Substitutions in a minibinder against a small helical cytoplasmic protein

A tryptophan on the last helix of the target marks one edge of a broad binding site, made largely of leucine, isoleucine and valine side chains and bordered by tyrosines and charged residues. The target is identified only as a cytoplasmic protein, and the chain used here may be one domain of it. All structures and outcomes are computed, so each change in binding is a prediction rather than a measurement.

Target sequence: MGYTPGPWKWWTSNSFLRLSSQATGKDGGVIDFYVMKDGHSSLIVSKEDMNLIAAVPELLEALLNIVDMEYDVSEWDAVYAKARAAISKALGEE

Starting minibinder, 84 residues: SEEEIEGMSIEELLERILELLEQPPEKIDMAEFIRILLKLAKNPNGLSDIFIFKLEKRYEEFKEEKPEKAEILKKIIEKMKASQ

In silico complex, binder last:
Amino acid sequence: MGYTPGPWKWWTSNSFLRLSSQATGKDGGVIDFYVMKDGHSSLIVSKEDMNLIAAVPELLEALLNIVDMEYDVSEWDAVYAKARAAISKALGEE
Amino acid sequence: SEEEIEGMSIEELLERILELLEQPPEKIDMAEFIRILLKLAKNPNGLSDIFIFKLEKRYEEFKEEKPEKAEILKKIIEKMKASQ
Repeated sequence: MGYTPGPWKWWTSNSFLRLSSQATGKDGGVIDFYVMKDGHSSLIVSKEDMNLIAAVPELLEALLNIVDMEYDVSEWDAVYAKARAAISKALGEE
Repeated sequence: SEEEIEGMSIEELLERILELLEQPPEKIDMAEFIRILLKLAKNPNGLSDIFIFKLEKRYEEFKEEKPEKAEILKKIIEKMKASQ
């Protein structure tokens, strides 16, 4: 299965919190919910993991852009900045 | 698989994430990519290590055929290591 295009965004649909793709416009598909033994719906994800997961499209794009660095020496500051921005978002420092 | 990833060393996880990145972007298994990222992120330098590992592999690919680009990669690697 290929990746779900970003940006990814948390939102609530049908009374459940989901990680969804704004590019696909679909509810869920990245992270879904489950029903616990007591009947409550839950997604157990730390805030740190939520920040990382939400930054995955930016991390992926920054990693893929490193592959294409062959065009201009002056562009490497921008490649580095994009990588740092993706890491900062993943760590919740934006 | 989730069970396979849980048993992998950090080096194995870094190699696996590079294998995923060699695919066309639309074919990358994002669930596996996310699981590897989550496991690597639990180490102090884990996220920057992913970038450093990728850059080091690119450096090895370029150093004989594209030495100018390899030197750029080397400087970026040094910059990221200094930022850890």

Four binder helices meet the site in the starting model. Leu21 of helix 2 rests on target Leu63 and Leu64, while Met30, Phe33, Ile34, Leu37 and Leu38 of helix 3 cover the stretch around target Leu52, Val56 and Leu60. From helix 4, Phe51 reaches among target Leu59, Ala62, Leu63, Ile66, Ala83 and Ile87. Helix 5 runs past target Trp76 and Tyr80. Each round makes one substitution in the best binder so far, the incumbent, and is judged against it.

Round 1 tests Ser83Arg, which is predicted to be very harmful. Ser83, at the end of binder helix 5, forms a hydrogen bond with target Tyr80, whereas the arginine variant cannot be placed reliably on the target. Repulsion from the nearby target Arg84 is a plausible cause.

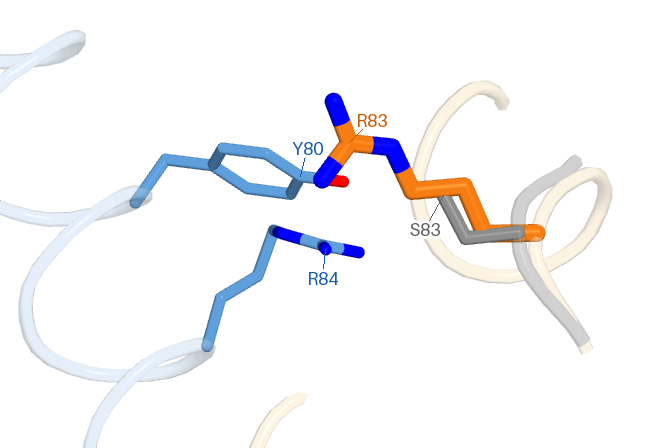
Ser83Arg overlaid on the earlier pose, with the old side chain in gray, the new one in orange, and target Tyr80 and Arg84 in blue. These views use one predicted model apiece and draw its polar contacts as dashes; the text goes by what most predictions agree on, which may be fewer bonds.

In round 2, Met30Ser is far inferior by the score. The methionine, on binder helix 3, lies against target Tyr3 and Leu60, and with serine no dependable complex emerges. A short, polar side chain probably cannot cover the aromatic and aliphatic surface that the long, flexible methionine spans.

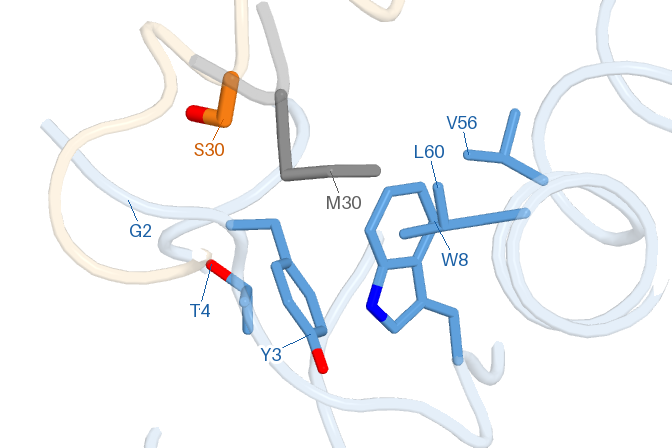
Met30Ser overlaid on the earlier pose, near target Tyr3, Trp8, Val56 and Leu60.

Ser83Glu, in round 3, is far superior by the score. Glutamate keeps the hydrogen bond to target Tyr80 and adds a salt bridge to target Arg84. The gain likely comes from a side chain that is both long enough to reach the arginine and chemically compatible with it. This variant becomes the incumbent.

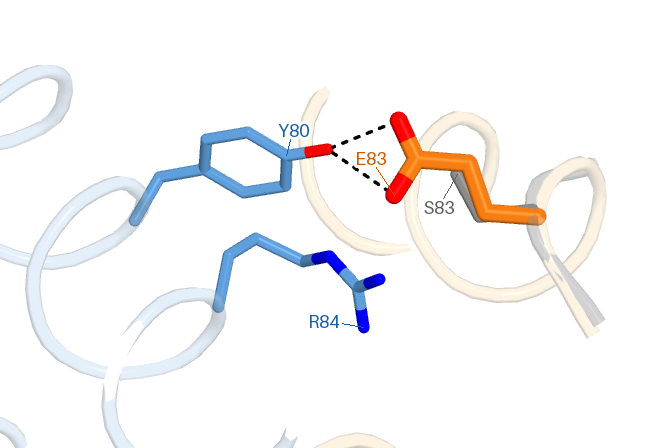
Ser83Glu beside target Tyr80 and Arg84, with the old binder overlaid on the new pose.

Round 4 introduces Ile76His, predicted to be strongly harmful. In the incumbent, this helix 5 isoleucine sits against the rings of target Trp76 and Tyr80. The histidine variant has no trustworthy bound arrangement. Histidine is flatter and more polar than isoleucine, but there are no new contacts to show whether either property is responsible in this design.

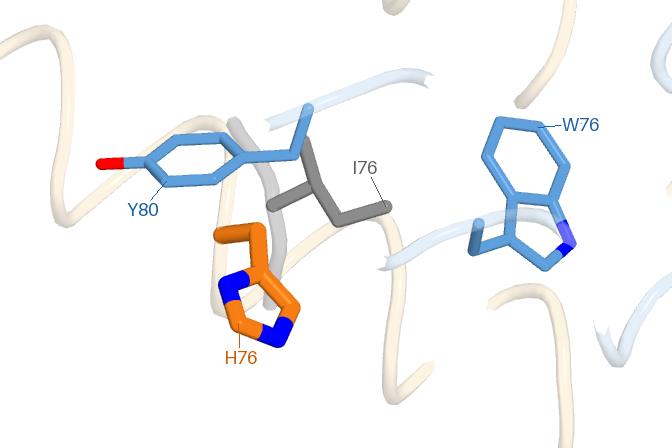
Ile76His overlaid on the earlier pose, next to target Trp76 and Tyr80.

Lys69Val follows in round 5 and is much inferior by the score. Lys69 of binder helix 5 donates a hydrogen bond to the backbone of target Glu70. Valine has neither the reach nor a side-chain donor, which may be why the placement of the binder becomes uncertain.

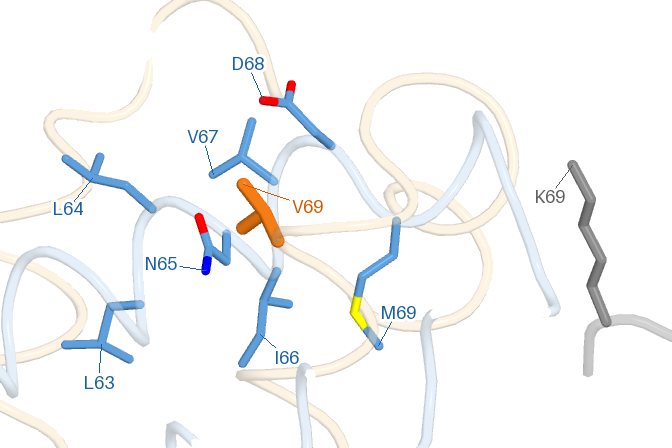
Lys69Val overlaid on the earlier pose, with the target segment from Leu63 to Met69.

Round 6 tries Lys69Tyr, and the prediction is again one of severe harm. The lysine that bonds to the backbone of target Glu70 is gone, and no reliable complex is found. Tyrosine can donate a hydrogen bond, but only from the end of a rigid, uncharged ring. Together with the valine result, this suggests that the position benefits from the flexible reach of lysine, its charge, or both.

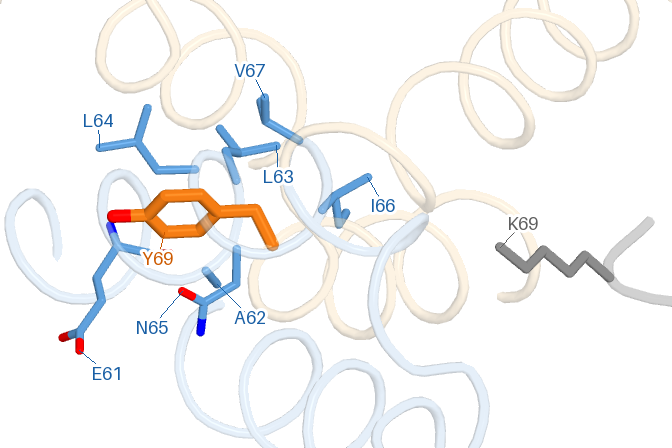
Lys69Tyr overlaid on the earlier pose, with the target segment from Glu61 to Val67.

In round 7, Glu83Gly is predicted to be highly harmful. Glycine gives up the hydrogen bond to target Tyr80 and the salt bridge to target Arg84, which it now only grazes. Binder Leu47 also loses its packing against target Leu52, Ile87 and Leu91. New contacts from binder Ile34 to target Trp8, and from binder Lys54 and Arg58 to target Val67, do not compensate. The side chain at position 83 appears to secure this end of the interface, and glycine may also loosen the helix.

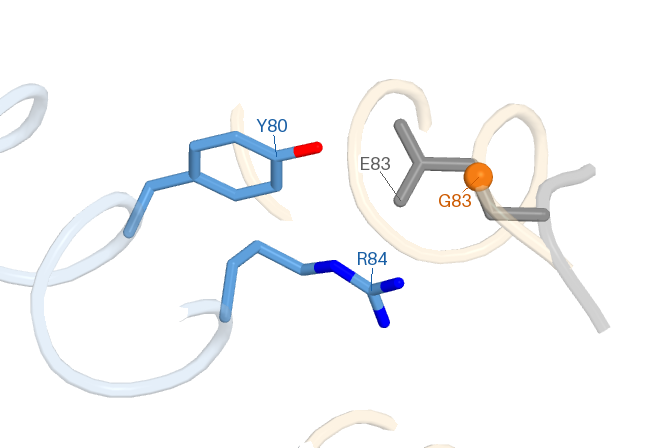
Glu83Gly with target Tyr80 and Arg84.

Ile50Leu, the substitution of round 8, is inferior by the score, and by a wide margin. Isoleucine on binder helix 4 touches target Leu63, but leucine finds no consistent partner. The binder shifts, and its Glu83 loses the links to both target Tyr80 and Arg84. Since the two side chains differ only in where they branch, shape seems to matter here, with effects that extend to another helix.

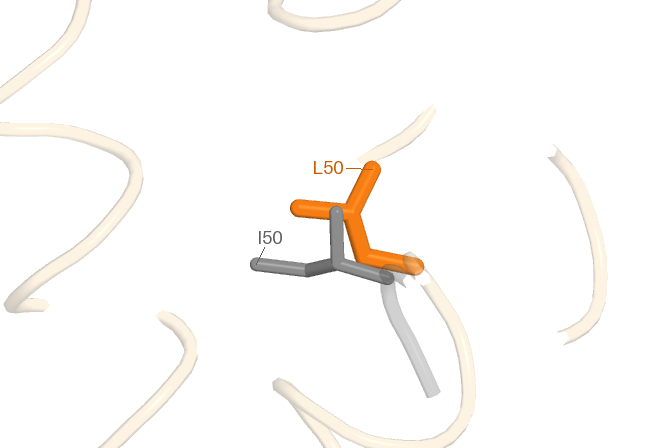
Ile50Leu with the old binder overlaid on the new pose and no target residue near enough to draw.

Round 9 makes Lys66Arg, which is predicted to be harmless but of no benefit. The lysine, in a binder loop, forms a salt bridge with target Glu70. Arginine instead brushes target Tyr71, while binder Lys54 gains contact with target Val67. The salt bridge seems to contribute little, as is common for ion pairs on flexible loops. The incumbent keeps its lysine.

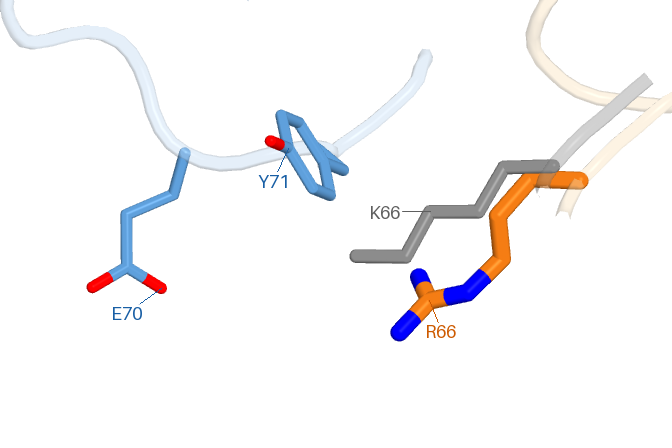
Lys66Arg with target Glu70 and Tyr71.

With Ile76Met in round 10, the score is essentially unchanged. Methionine retains the contact with target Trp76 but not the one with Tyr80. Elsewhere, binder Lys54 meets the side chain of target Val67, and binder Arg58 bonds to its backbone. A flexible hydrophobic residue appears to be an adequate replacement beside the tryptophan, but it is not carried forward.

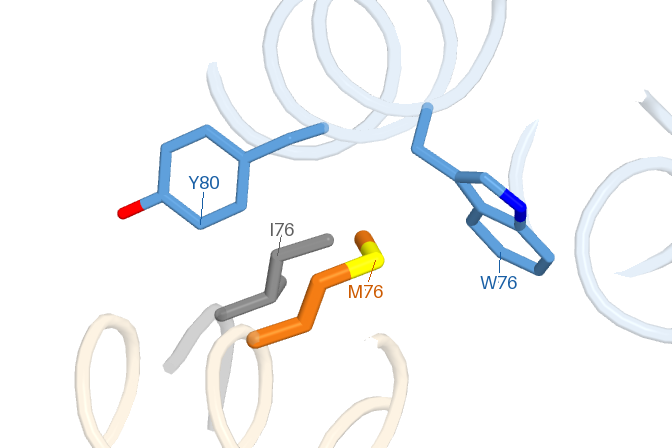
Ile76Met with target Trp76 and Tyr80.

Round 11 brings Leu55Phe, predicted to do substantial harm. Leu55 of binder helix 4 packs against target Ile66, and the phenylalanine variant cannot be positioned with confidence. Both residues are hydrophobic, so the likelier difficulty is fitting a larger, rigid ring into the space that leucine occupies.

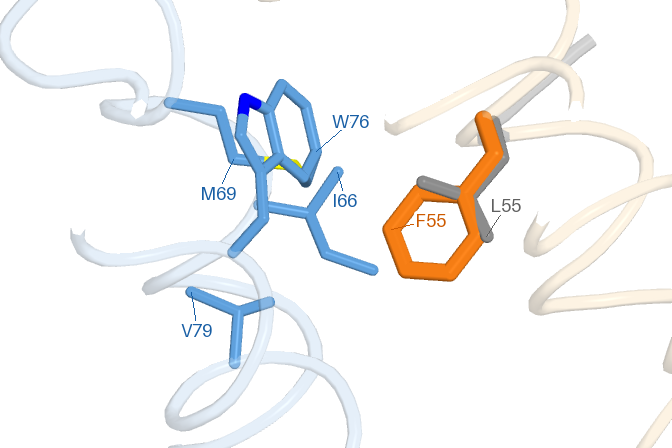
Leu55Phe overlaid on the earlier pose, among target Ile66, Met69, Trp76 and Val79.

In round 12, Lys54Val is superior by the score. At this helix 4 position, lysine and valine both contact target Ile66. The differences lie elsewhere: binder Leu21 gains packing against target Leu64 and Val67, and binder Arg58 gains a hydrogen bond to the backbone of target Ile66. Exchanging a long, charged side chain for a compact, nonpolar one may let the binder settle more closely on this hydrophobic stretch. The incumbent is now Ser83Glu + Lys54Val.

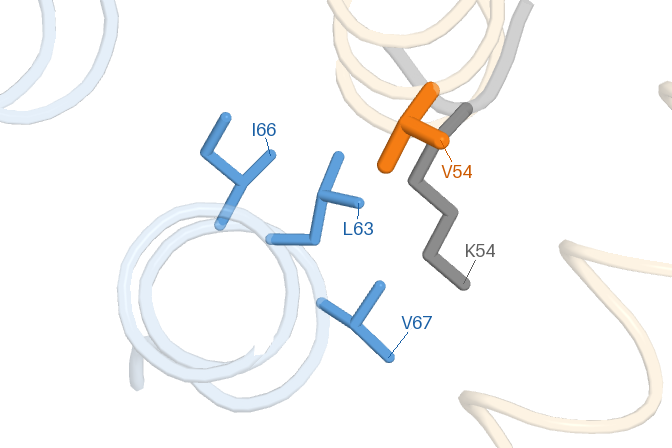
Lys54Val with target Leu63, Ile66 and Val67.

Asn43Tyr, in round 13, is predicted to be neutral. Neither residue makes a lasting contact with the target from this binder loop, so the added ring presumably has nothing to engage. The incumbent stands.

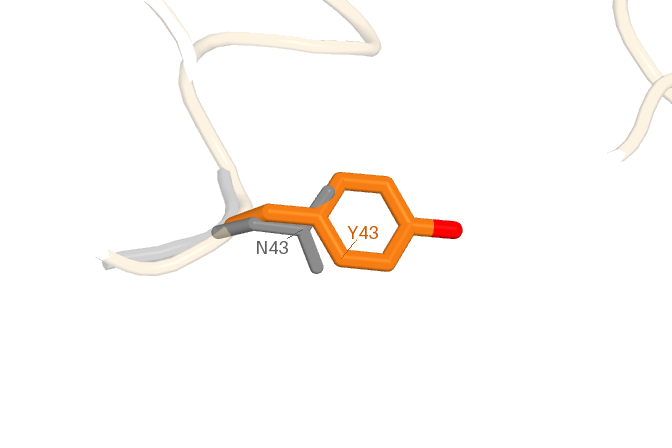
Asn43Tyr, with no target residue near enough to draw.

Round 14 applies Ile76His to the present incumbent, and the two are about level by the score. Isoleucine here contacts target Trp76, Val79 and Tyr80. Histidine keeps both aromatic partners, loses the valine and forms a hydrogen bond with target Asp77. In addition, binder Leu55 reaches target Trp76, and the backbone of binder Met80 bonds to target Tyr80. The substitution is not adopted, but the contrast with round 4 is instructive. The two backgrounds differ only by Lys54Val, which may seat the binder well enough to tolerate histidine, although variability in the predictions could also contribute.

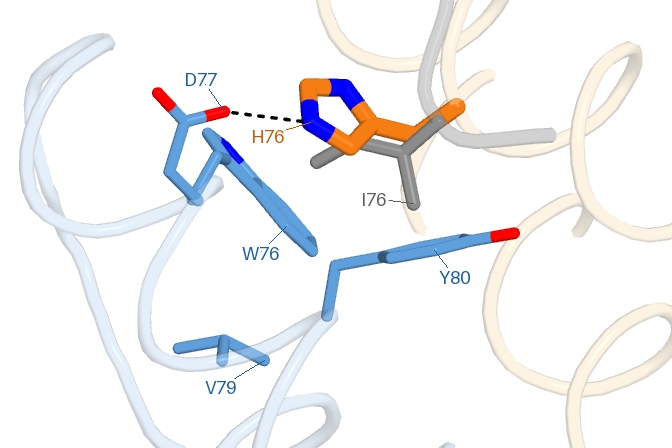
Ile76His with target Trp76, Asp77, Val79 and Tyr80.

Leu55Tyr is tested in round 15 and proves far inferior by the score. Where leucine touches only target Ile66, tyrosine also reaches target Met69 and Trp76 and forms a hydrogen bond with Tyr71. However, the binder moves: its Arg58 loses hydrogen bonds to the target backbone at Ile66 and Met69, and its Glu83 loses the salt bridge to target Arg84. As with phenylalanine, the ring seems too bulky for the original arrangement, and the local gains apparently cost more elsewhere.

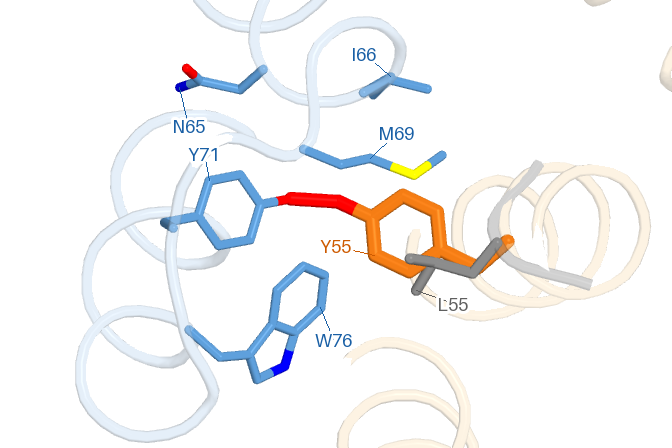
Leu55Tyr near target Ile66, Met69, Tyr71 and Trp76, with the old binder overlaid on the new pose.

In round 16, Ser48Leu is predicted to be neither helpful nor harmful. Serine on binder helix 4 makes only glancing contact with target Arg84 and Ile87, and leucine does no more. The position is probably too peripheral for a larger hydrophobic group to be buried, and serine stays.

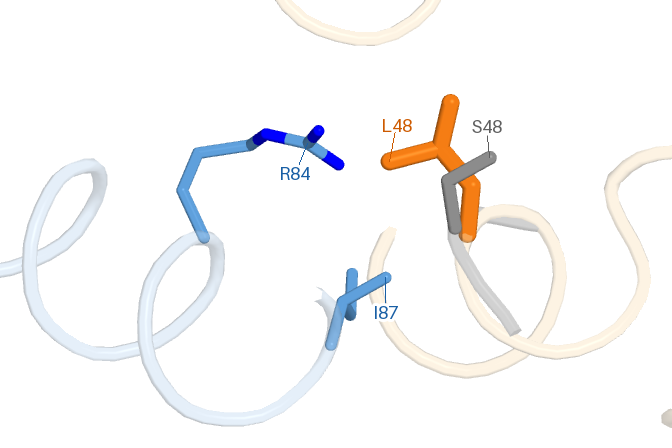
Ser48Leu with target Arg84 and Ile87.

Round 17 examines Leu18Phe, which leaves the score about where it was. Either side chain on binder helix 2 only skims target Val67. New contacts appear between binder Val54 and target Leu63 and between binder Lys69 and target Tyr71, but they bring no evident advantage, and leucine is retained.

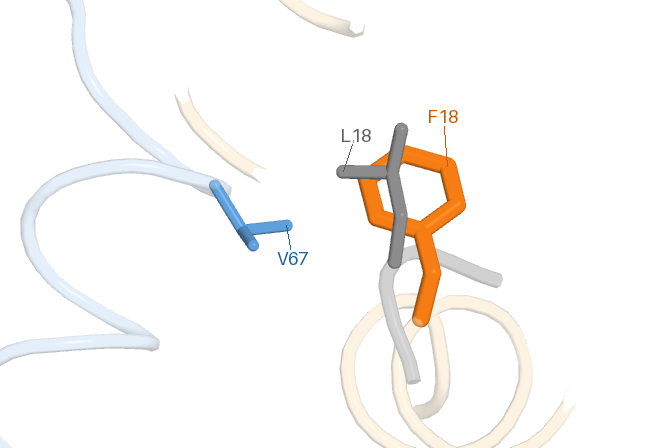
Leu18Phe with target Val67.

Glu83Tyr, in round 18, is predicted to be harmless, with no gain. Glutamate rests on target Tyr80, forms a hydrogen bond with it and pairs with the charge of target Arg84. Tyrosine replaces all of this with packing against the arginine. Aromatic rings can associate favorably with a guanidinium group, so a negative charge may be just one way of engaging this residue. Glutamate remains in the incumbent.

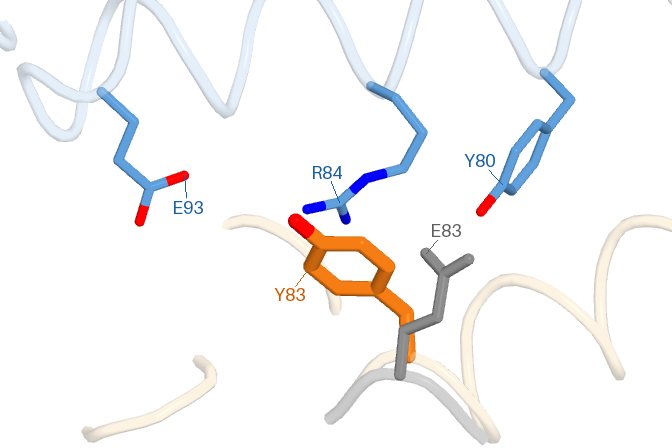
Glu83Tyr with target Tyr80, Arg84 and Glu93.

Round 19 makes Ile17Leu, roughly equal to the incumbent by the score. This helix 2 position has no persistent target contact before or after. That may explain why the same exchange that is predicted to be so harmful at binder position 50 is tolerated here. It is not kept.

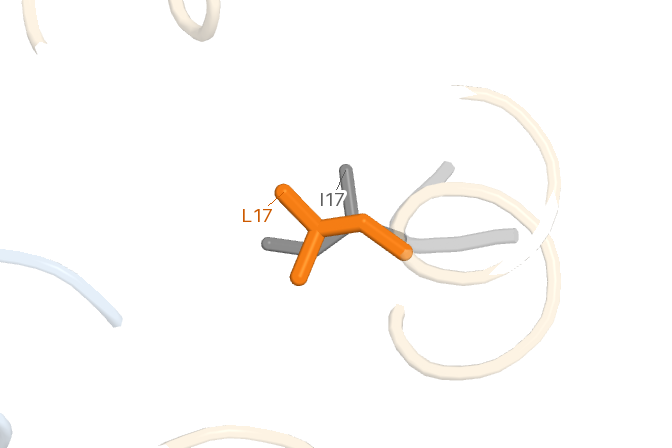
Ile17Leu, with no target residue near enough to draw.

The best design overall is Ser83Glu + Lys54Val. It is far superior to the starting binder by the score, and its interface is predicted with confidence.

Final sequence: SEEEIEGMSIEELLERILELLEQPPEKIDMAEFIRILLKLAKNPNGLSDIFIFVLEKRYEEFKEEKPEKAEILKKIIEKMKAEQ

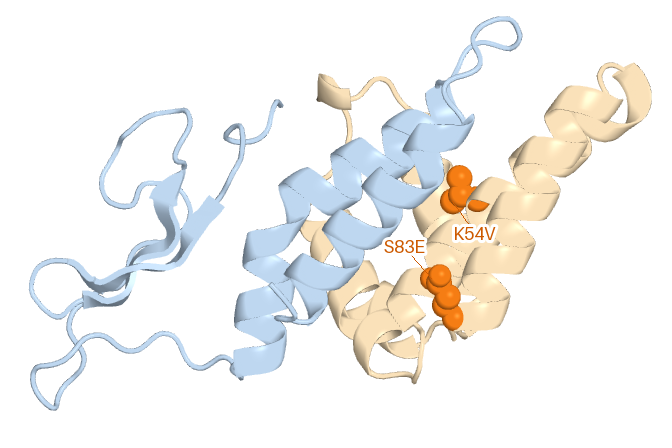
The whole final complex, with the target in pale blue, the binder in pale orange, and the side chains of Ser83Glu + Lys54Val as orange spheres.

Against this target, the predictions favor a closely fitted hydrophobic center with polar contacts at its edges. Binder Leu21, Phe33, Ile34, Leu37, Leu38, Leu47 and Phe51 cover much of the nonpolar face of the target, although their importance is inferred from the model alone. The substitutions support a long, nonpolar methionine at binder position 30 for target Tyr3 and Leu60, and isoleucine at 50 for target Leu63. Against target Ile66, they favor compact valine over lysine at 54 and leucine over an aromatic residue at 55. Binder position 76 faces target Trp76 and accepts isoleucine or methionine, while histidine is tolerated only in the design that carries Val54.

At the edges, the predictions favor lysine at binder position 69 and a residue at 83 that engages target Arg84, either glutamate through its charge or tyrosine through its ring. Binder Arg58 adds hydrogen bonds to the target backbone, and binder Lys42 pairs with target Asp49, though neither is varied. The choices to avoid are arginine or glycine at 83, serine at 30, leucine at 50, phenylalanine or tyrosine at 55, and valine or tyrosine at 69. The substitutions tried at the peripheral positions 17, 18, 43, 48 and 66 make little difference to predicted binding.